Interviewer: The target is a SagB family peptide dehydrogenase from a Bacteroidia bacterium, or possibly one domain of it: MDWAIVWGDSLEMYVVALHCSMSSGLYHYQVRDNALECLRQGDCTQLLLEMIQAEPYVDLASSSVVLFITGCIECQMIKYGGRAYRFMQNEVGSVTQMATLIAEALELGSCILGGYNDDGLNDFLQVDGVFESVQSVMVVGKER

The starting binder is an antibody Fv: VH: EVQLVESGGGLIQPGGSLRLSCAASGLTISNNYMSWVRQAPGKGLEWVSVLNFRGRANYAGSVKGRFTISRDNSKNTLYLQMNSLRAEDTAVYYCARLGMTNEFDVWGQGTTVTVSS VL: DIQMTQSPSSLSASVGDRVTITCRASQSIGSRLNWYQQKPGKAPKLLIYAAKTLQSGVPSRFSGSGSGTDFTLTISSLQPEDFATYYCQQYDYLGRSTFGPGTKVDIK

Structure prediction before any mutation:
Amino acid sequence: MDWAIVWGDSLEMYVVALHCSMSSGLYHYQVRDNALECLRQGDCTQLLLEMIQAEPYVDLASSSVVLFITGCIECQMIKYGGRAYRFMQNEVGSVTQMATLIAEALELGSCILGGYNDDGLNDFLQVDGVFESVQSVMVVGKER
Amino acid sequence: EVQLVESGGGLIQPGGSLRLSCAASGLTISNNYMSWVRQAPGKGLEWVSVLNFRGRANYAGSVKGRFTISRDNSKNTLYLQMNSLRAEDTAVYYCARLGMTNEFDVWGQGTTVTVSS
Amino acid sequence: DIQMTQSPSSLSASVGDRVTITCRASQSIGSRLNWYQQKPGKAPKLLIYAAKTLQSGVPSRFSGSGSGTDFTLTISSLQPEDFATYYCQQYDYLGRSTFGPGTKVDIK
Repeated sequence: MDWAIVWGDSLEMYVVALHCSMSSGLYHYQVRDNALECLRQGDCTQLLLEMIQAEPYVDLASSSVVLFITGCIECQMIKYGGRAYRFMQNEVGSVTQMATLIAEALELGSCILGGYNDDGLNDFLQVDGVFESVQSVMVVGKER
Repeated sequence: EVQLVESGGGLIQPGGSLRLSCAASGLTISNNYMSWVRQAPGKGLEWVSVLNFRGRANYAGSVKGRFTISRDNSKNTLYLQMNSLRAEDTAVYYCARLGMTNEFDVWGQGTTVTVSS
Repeated sequence: DIQMTQSPSSLSASVGDRVTITCRASQSIGSRLNWYQQKPGKAPKLLIYAAKTLQSGVPSRFSGSGSGTDFTLTISSLQPEDFATYYCQQYDYLGRSTFGPGTKVDIK
């Protein structure tokens, strides 16, 4: 299945480059162009360590990238009404699983993270936390 | 090499307006949080305003409604429009970049604004 | 609004002395605190960020500690170039900041 087909029109992906060939910083994935747009330059390691409570087996500080999937609940509300949250979570799950499969195919490790400061991450991404909010956080890096 | 150069300071009467500029080299203003910090003569540092990568601004209460932070991405230049100036706005104004923990890690040399009759 | 205080407002010390400067926030700010050095006529210089992390190029005699509301900057052995004014700065994730009033360190 084409990645673009799986990607819902109410979802956005942000990429934090930590330890990879890209310059460190925050990026926004542009589905149409299959490209990353640099939003903010700089080393995000300390900020992520403050906001994310990774499990002991996850070495966040040495990870290659961190992925954030955000969702637009109001966009889904216009189309689906009261079922919008359910549909959004299904889309988030599908995109997250596809990312996990792609990481495995590239011989990379990945881990979905559940412990994080929602408001802090929304402020970091400069999303409002109501119209658009963080729905999934995923770490990608070399397998251990 | 990263460099921030402020300009546009000067002497202005109370109630007047002035626009400060901060030209950046070695960094891209639209990919950073950029801030103005001021220091009145003999006094401490006071944060004035910040502009984030999405173009959203926040202001100190003392300047909100009178000052406007903005940028021109094609010129890689940050601005501070200061209206309804008061004597207490007299200060050296620094342009600064915020690192990811909102530390001011790059500073300009400052430009002086004097508000006096 | 978060208010910041520093103690002492000024101090005199001799080269080689251990100097301790404190900064207090009116409410918990976690580790969201940075320290700066400023010499007369110069822009401030970042010393420590995230309460404890030493900025690149800053001598190891500088260290930071604390979390929550109480923070400390320590100079383990004061050098002639350390006579300056020191500021703490709290921040939030929106990029808003409040500086402490400063602590002047003078030569005795």

How does it sit?

Designer: Every structure and outcome here is predicted, with no binding measurements involved. Numbering runs sequentially along each chain; binder residues are marked VH or VL, and unmarked ones are the target's.

The VH loops lie along the stretch from C38 to C44 and surround Q126, with VH F53 resting against L26, L39, R40 and Q126. On the helical side of the site, VL Y91 and VL Y93 hydrogen-bond to E50.

Interviewer: If the binder carried VH N32->D, would it bind more strongly?

Designer: No, predicted binding weakens. This CDR-H1 asparagine hydrogen-bonds to Q41, which aspartate only grazes. The amide's ability to donate a hydrogen bond may be what matters.

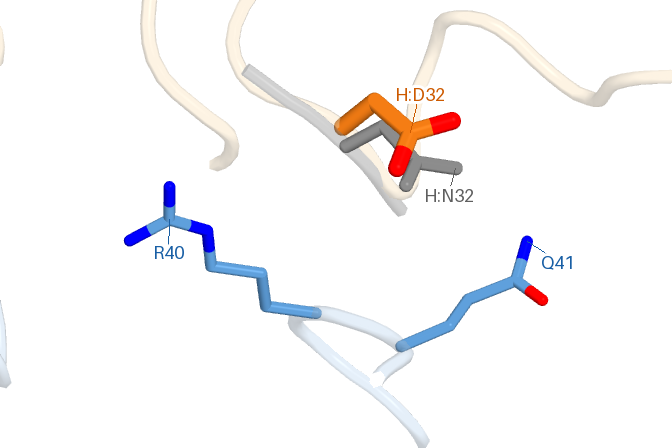
VH N32->D near R40 and Q41, with the old side chain gray, the new one orange and target residues blue. Dashes in these pictures mark polar contacts in a single prediction; some don't hold up in repeat predictions, and the text doesn't count them.

Interviewer: How does VH F53->D with VH M100->L stack up against the best design so far?

Designer: Far behind in predicted binding, with no reliable placement on the target. Putting a charge beside L26 and L39 is plausibly costly, but the methionine lying along R40 to C44 changes too, so the cause is unresolved.

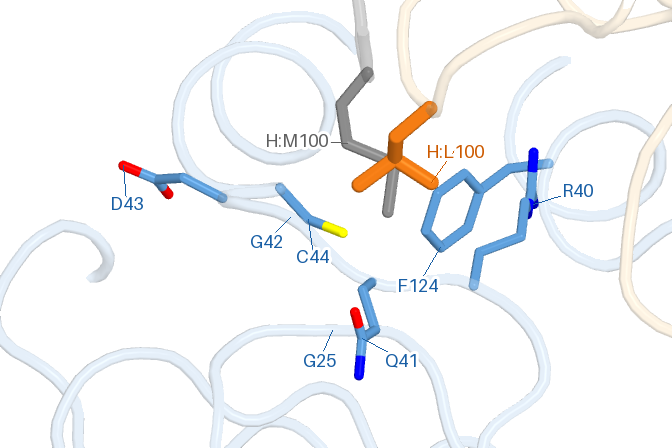
VH M100->L beside the stretch from R40 to C44.

Interviewer: Do VH M100->T, VH E103->S and VL K52->S bring stronger binding?

Designer: Yes, stronger binding is predicted, and all three carry forward. In CDR-H3, threonine keeps methionine's packing, reaches L47 and adds a hydrogen bond to the D43 backbone. The other two positions make no steady contact before or after, so the new hydroxyl is a plausible explanation, though this round doesn't isolate it.

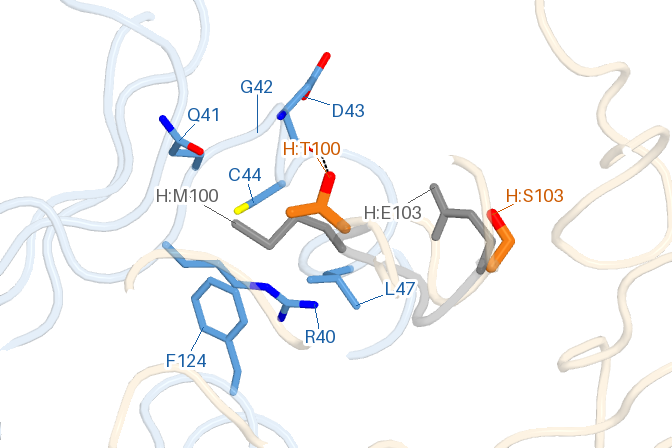
VH M100->T and VH E103->S with R40, D43, C44 and L47.

Interviewer: Would VH N31->V with VH F53->P strengthen binding?

Designer: No, it is expected to weaken. Valine keeps the backbone pairing with Q41 but cannot make asparagine's side-chain hydrogen bonds to the C38 and L39 backbones. Proline still meets L39 and Q126, but loses the aromatic ring's contact with L26 and R40. Either loss could matter.

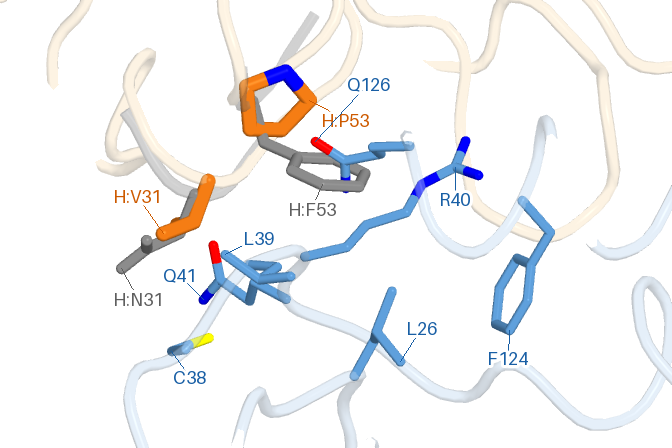
VH N31->V and VH F53->P with L26, C38, L39, Q41 and Q126.

Interviewer: Where does the combination of VH Y33->F, VH F53->Q and VL L94->R stand?

Designer: Far behind, by prediction, and without a dependable bound structure. VH Y33 loses the hydroxyl that bonds to Q126, VH F53 turns polar beside two leucines, and VL L94, which only skims D123 and Q126, becomes charged. Their effects can't be separated.

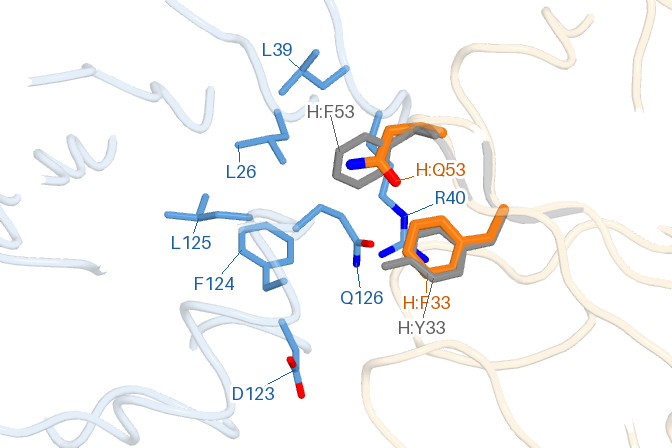
VH F53->Q and VH Y33->F with L26, L39, R40 and Q126.

Interviewer: Do VH R54->G, VH N102->S and VL Y93->W improve binding?

Designer: No, computed binding falls sharply, and the binder's placement is uncertain. Glycine removes the arginine's hydrogen bonds to Y14 and the L125 and Q126 backbones, while tryptophan lacks the hydroxyl that meets E50. VH N102 has only glancing contact with L47 and E50 beforehand.

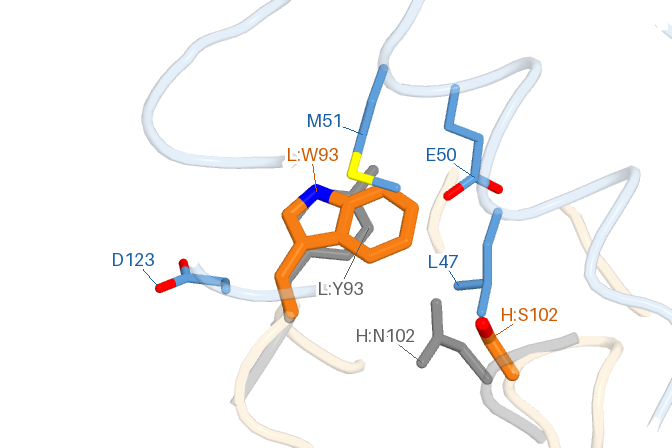
VL Y93->W and VH N102->S, laid onto the earlier design's pose, with L47, E50, M51 and D123.

Interviewer: With VH T28->S, VH N32->Y and VH F53->I, would binding get stronger?

Designer: No, it is predicted to be much weaker, and no convincing complex emerges. Beforehand, the first two positions hydrogen-bond to Q41, VH T28 through its backbone. Tyrosine may crowd that spot, and branched isoleucine may fit poorly where a flat ring lies.

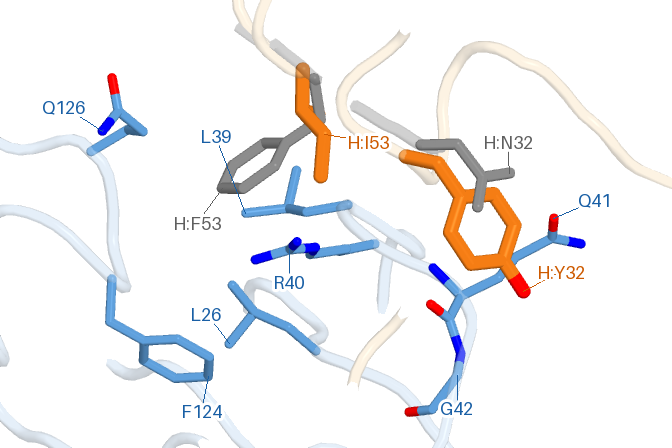
VH F53->I and VH N32->Y, laid onto the earlier design's pose, with L26, L39, Q41 and Q126.

Interviewer: How does VH G99->L with VL Y91->W compare?

Designer: It trails far behind in modelled binding, with no trustworthy pose to explain why. The glycine sits close to R40, perhaps with little room for leucine, and tryptophan gives up the tyrosine hydroxyl that bonds to E50.

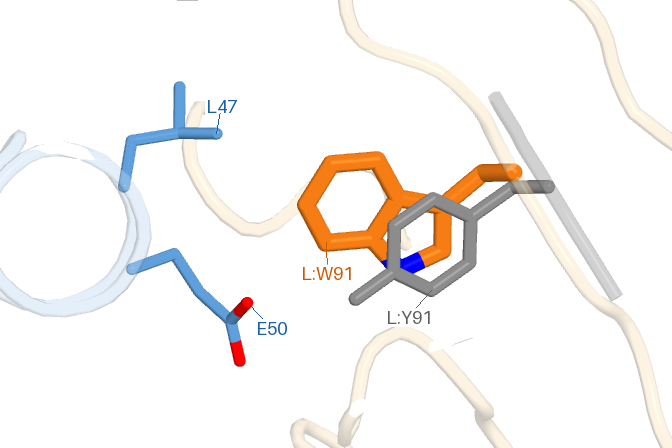
VL Y91->W beside L47 and E50.

Interviewer: Does VH N52->L bring about stronger binding?

Designer: Yes, predicted binding strengthens, and the mutation stays. This CDR-H2 position loses its hydrogen bond to Q126 but still lies against it. Nearby, VH F53 gains L125 and VH R54 engages H28, although CDR-H1 loses some hydrogen bonds. Leucine may let the loop settle more favorably, outweighing the lost bonds.

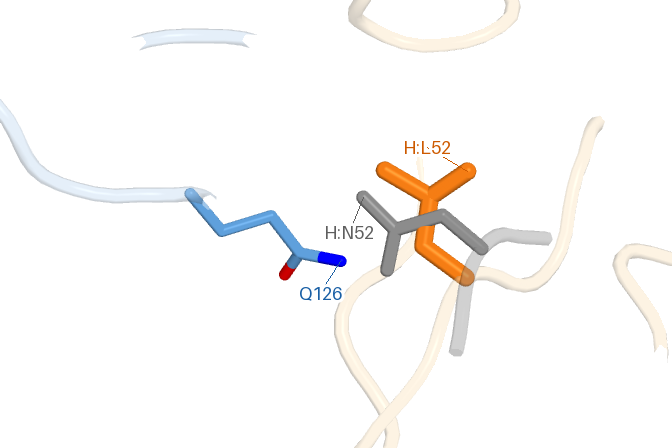
VH N52->L beside Q126.

Interviewer: Would adding VH F53->T, VH N102->K and VL A50->S tighten binding?

Designer: No, it is modelled as weaker. Threonine hydrogen-bonds to Q126 and the L39 backbone but leaves L26 and L125. Lysine trades a hydrogen bond to R40 for a salt bridge with E50, and serine loses alanine's contact with Q46. The new polar contacts apparently don't repay the losses.

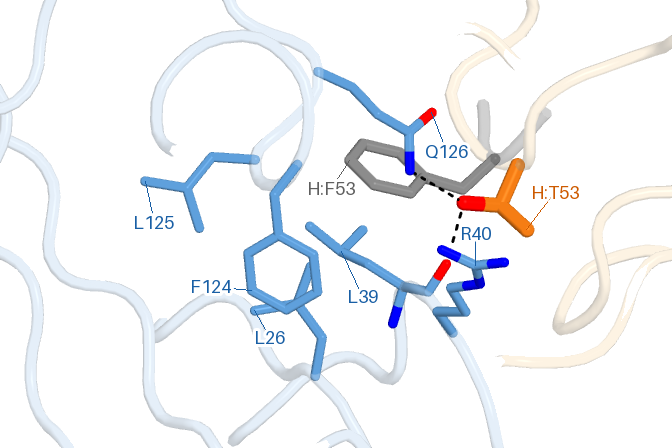
VH F53->T with L26, L39, L125 and Q126.

Interviewer: How does VH Y33->D with VH L52->D measure up?

Designer: Far behind the best design so far, the prediction says. The direct contacts don't explain it: VH D33 forms a salt bridge with R40, and both aspartates still meet Q126. Partly burying two negative charges may be costly, and the neighboring contacts with L125 and H28 disappear.

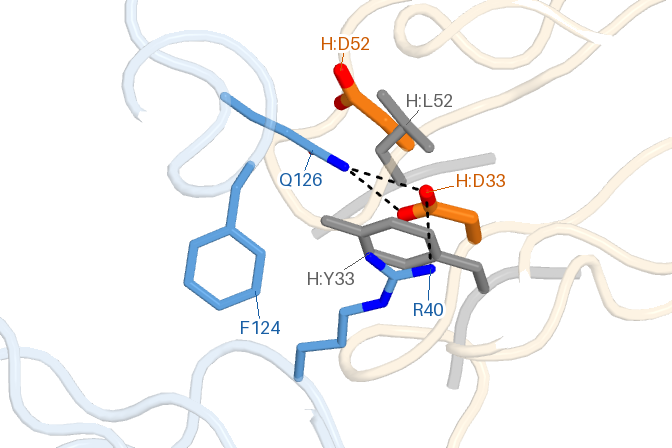
VH Y33->D and VH L52->D with R40, F124 and Q126.

Interviewer: Does VH L98->I with VH T100->L give stronger binding?

Designer: No, expected binding drops steeply. Isoleucine gains a backbone hydrogen bond to R40, and the new leucine packs broadly from R40 to L47, but threonine's bond to the D43 backbone is gone. That fits a useful role for the hydroxyl, though either mutation could be responsible.

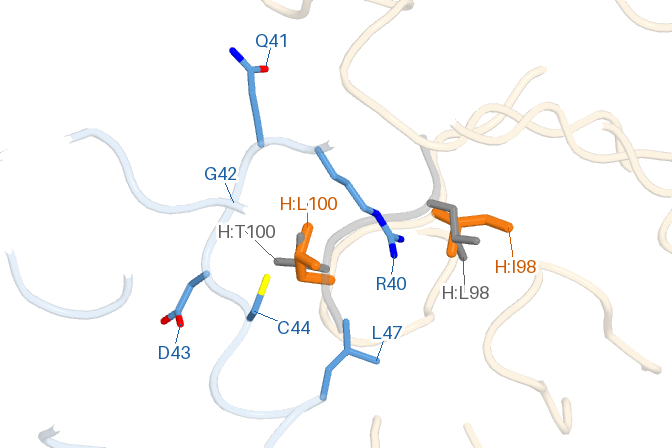
VH T100->L and VH L98->I with R40, D43, C44 and L47.

Interviewer: If it carried VH R54->K, VL Y93->I and VL L94->K, would the binder hold more tightly?

Designer: No, it is predicted to hold far more weakly. VH K54 contacts Y14, L125 and Q126 in place of arginine's H28, L39 and salt-bridge partner E37. VL I93 keeps only D123, losing the E50 hydrogen bond and the packing against L47, M51 and G120. VL K94 touches D123 as leucine does. The first two mutations look the likelier culprits.

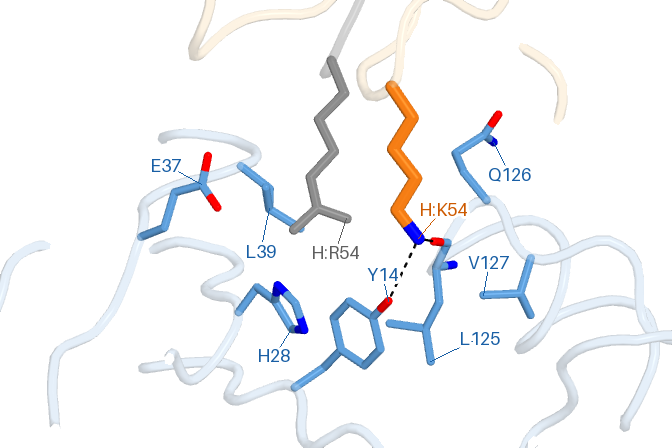
VH R54->K with Y14, H28, E37, L125 and Q126.

Interviewer: How does a variant with VH Y33->G, VH G99->D and VL Y49->F fare?

Designer: It falls behind in computed binding. Losing the VH Y33 side chain removes its packing against R40 and its hydrogen bond to Q126, which is the most evident cost. VH D99 keeps the backbone bond to R40, and the framework residue VL F49 makes fuller contact with Q46.

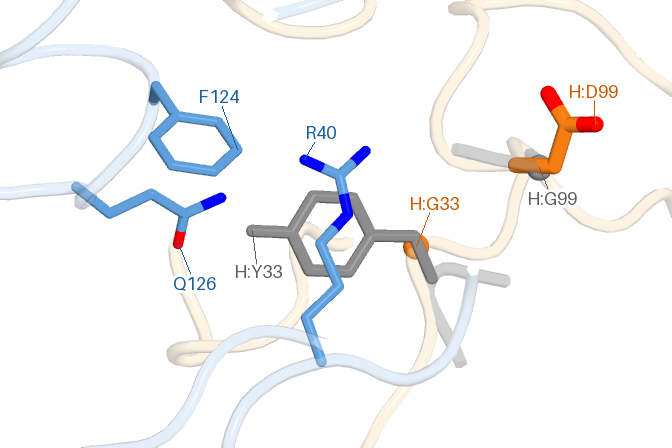
VH Y33->G and VH G99->D with R40, F124 and Q126.

Interviewer: Do VH I29->L and VH L98->Q lead to stronger binding?

Designer: Yes, predicted binding improves, and both are kept. The contacts offer no explanation: VH position 29 has no steady contact with the target, and VH position 98 only brushes R40 either way. An effect on loop shape is possible.

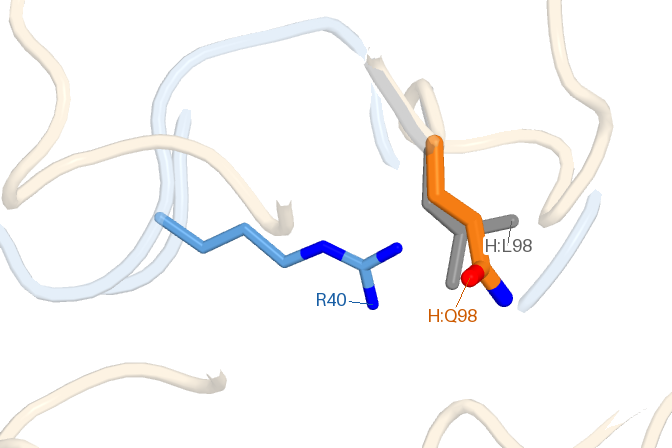
VH L98->Q near R40.

Interviewer: How does VH F53->L stack up against the best design so far?

Designer: Behind it in predicted binding. Leucine keeps L39 and Q126 and adds a backbone hydrogen bond to Q126, but misses L26 and L125, and VH R56 loses contact with Q126. As a lone mutation, it suggests that being hydrophobic isn't enough here and that the ring's reach matters.

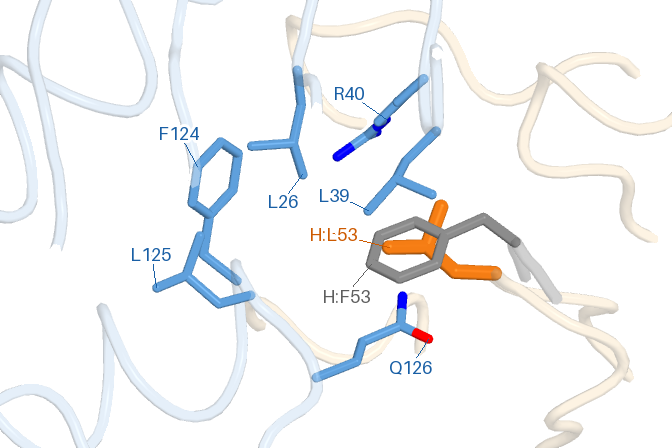
VH F53->L with L26, L39, L125 and Q126.

Interviewer: Which design comes out best overall?

Designer: The one carrying VH I29->L, VH N52->L, VH L98->Q, VH M100->T, VH E103->S and VL K52->S. It is predicted to bind far better than the start, with a confidently modelled interface: VH: EVQLVESGGGLIQPGGSLRLSCAASGLTLSNNYMSWVRQAPGKGLEWVSVLLFRGRANYAGSVKGRFTISRDNSKNTLYLQMNSLRAEDTAVYYCARQGTTNSFDVWGQGTTVTVSS VL: DIQMTQSPSSLSASVGDRVTITCRASQSIGSRLNWYQQKPGKAPKLLIYAASTLQSGVPSRFSGSGSGTDFTLTISSLQPEDFATYYCQQYDYLGRSTFGPGTKVDIK

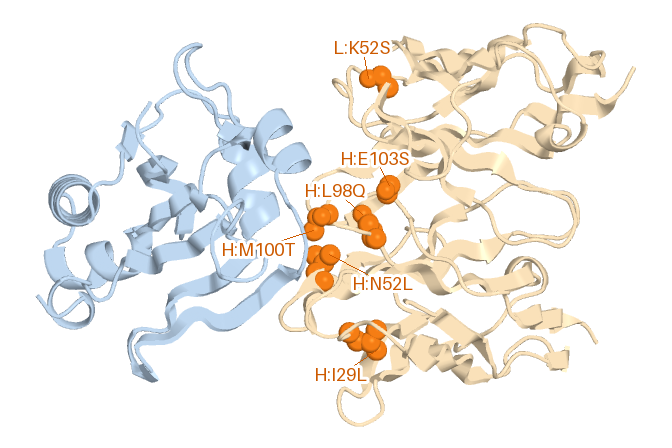
The whole final complex, with the target pale blue, the binder pale orange and side chains that differ from the start as orange spheres.

Interviewer: So what does this target want from a binder?

Designer: The predictions favor phenylalanine at VH 53, spanning L26, L39 and L125, and leucine at VH 52 against Q126. Single mutations support both, as well as asparagine over aspartate at VH 32.

The other preferences rest on combined mutations and are less certain. They point to a small hydroxyl-bearing threonine at VH 100 for the D43 backbone, arginine at VH 54 for H28 and E37, tyrosine at VH 33 against R40, and tyrosines at VL 91 and VL 93 for E50.

The predictions disfavor smaller or polar replacements for VH F53, aspartates around R40 and Q126, leucine at VH 100 and tryptophan in place of those VL tyrosines. An extra hydrogen bond or salt bridge is no assurance of better predicted binding here, especially when it costs packing.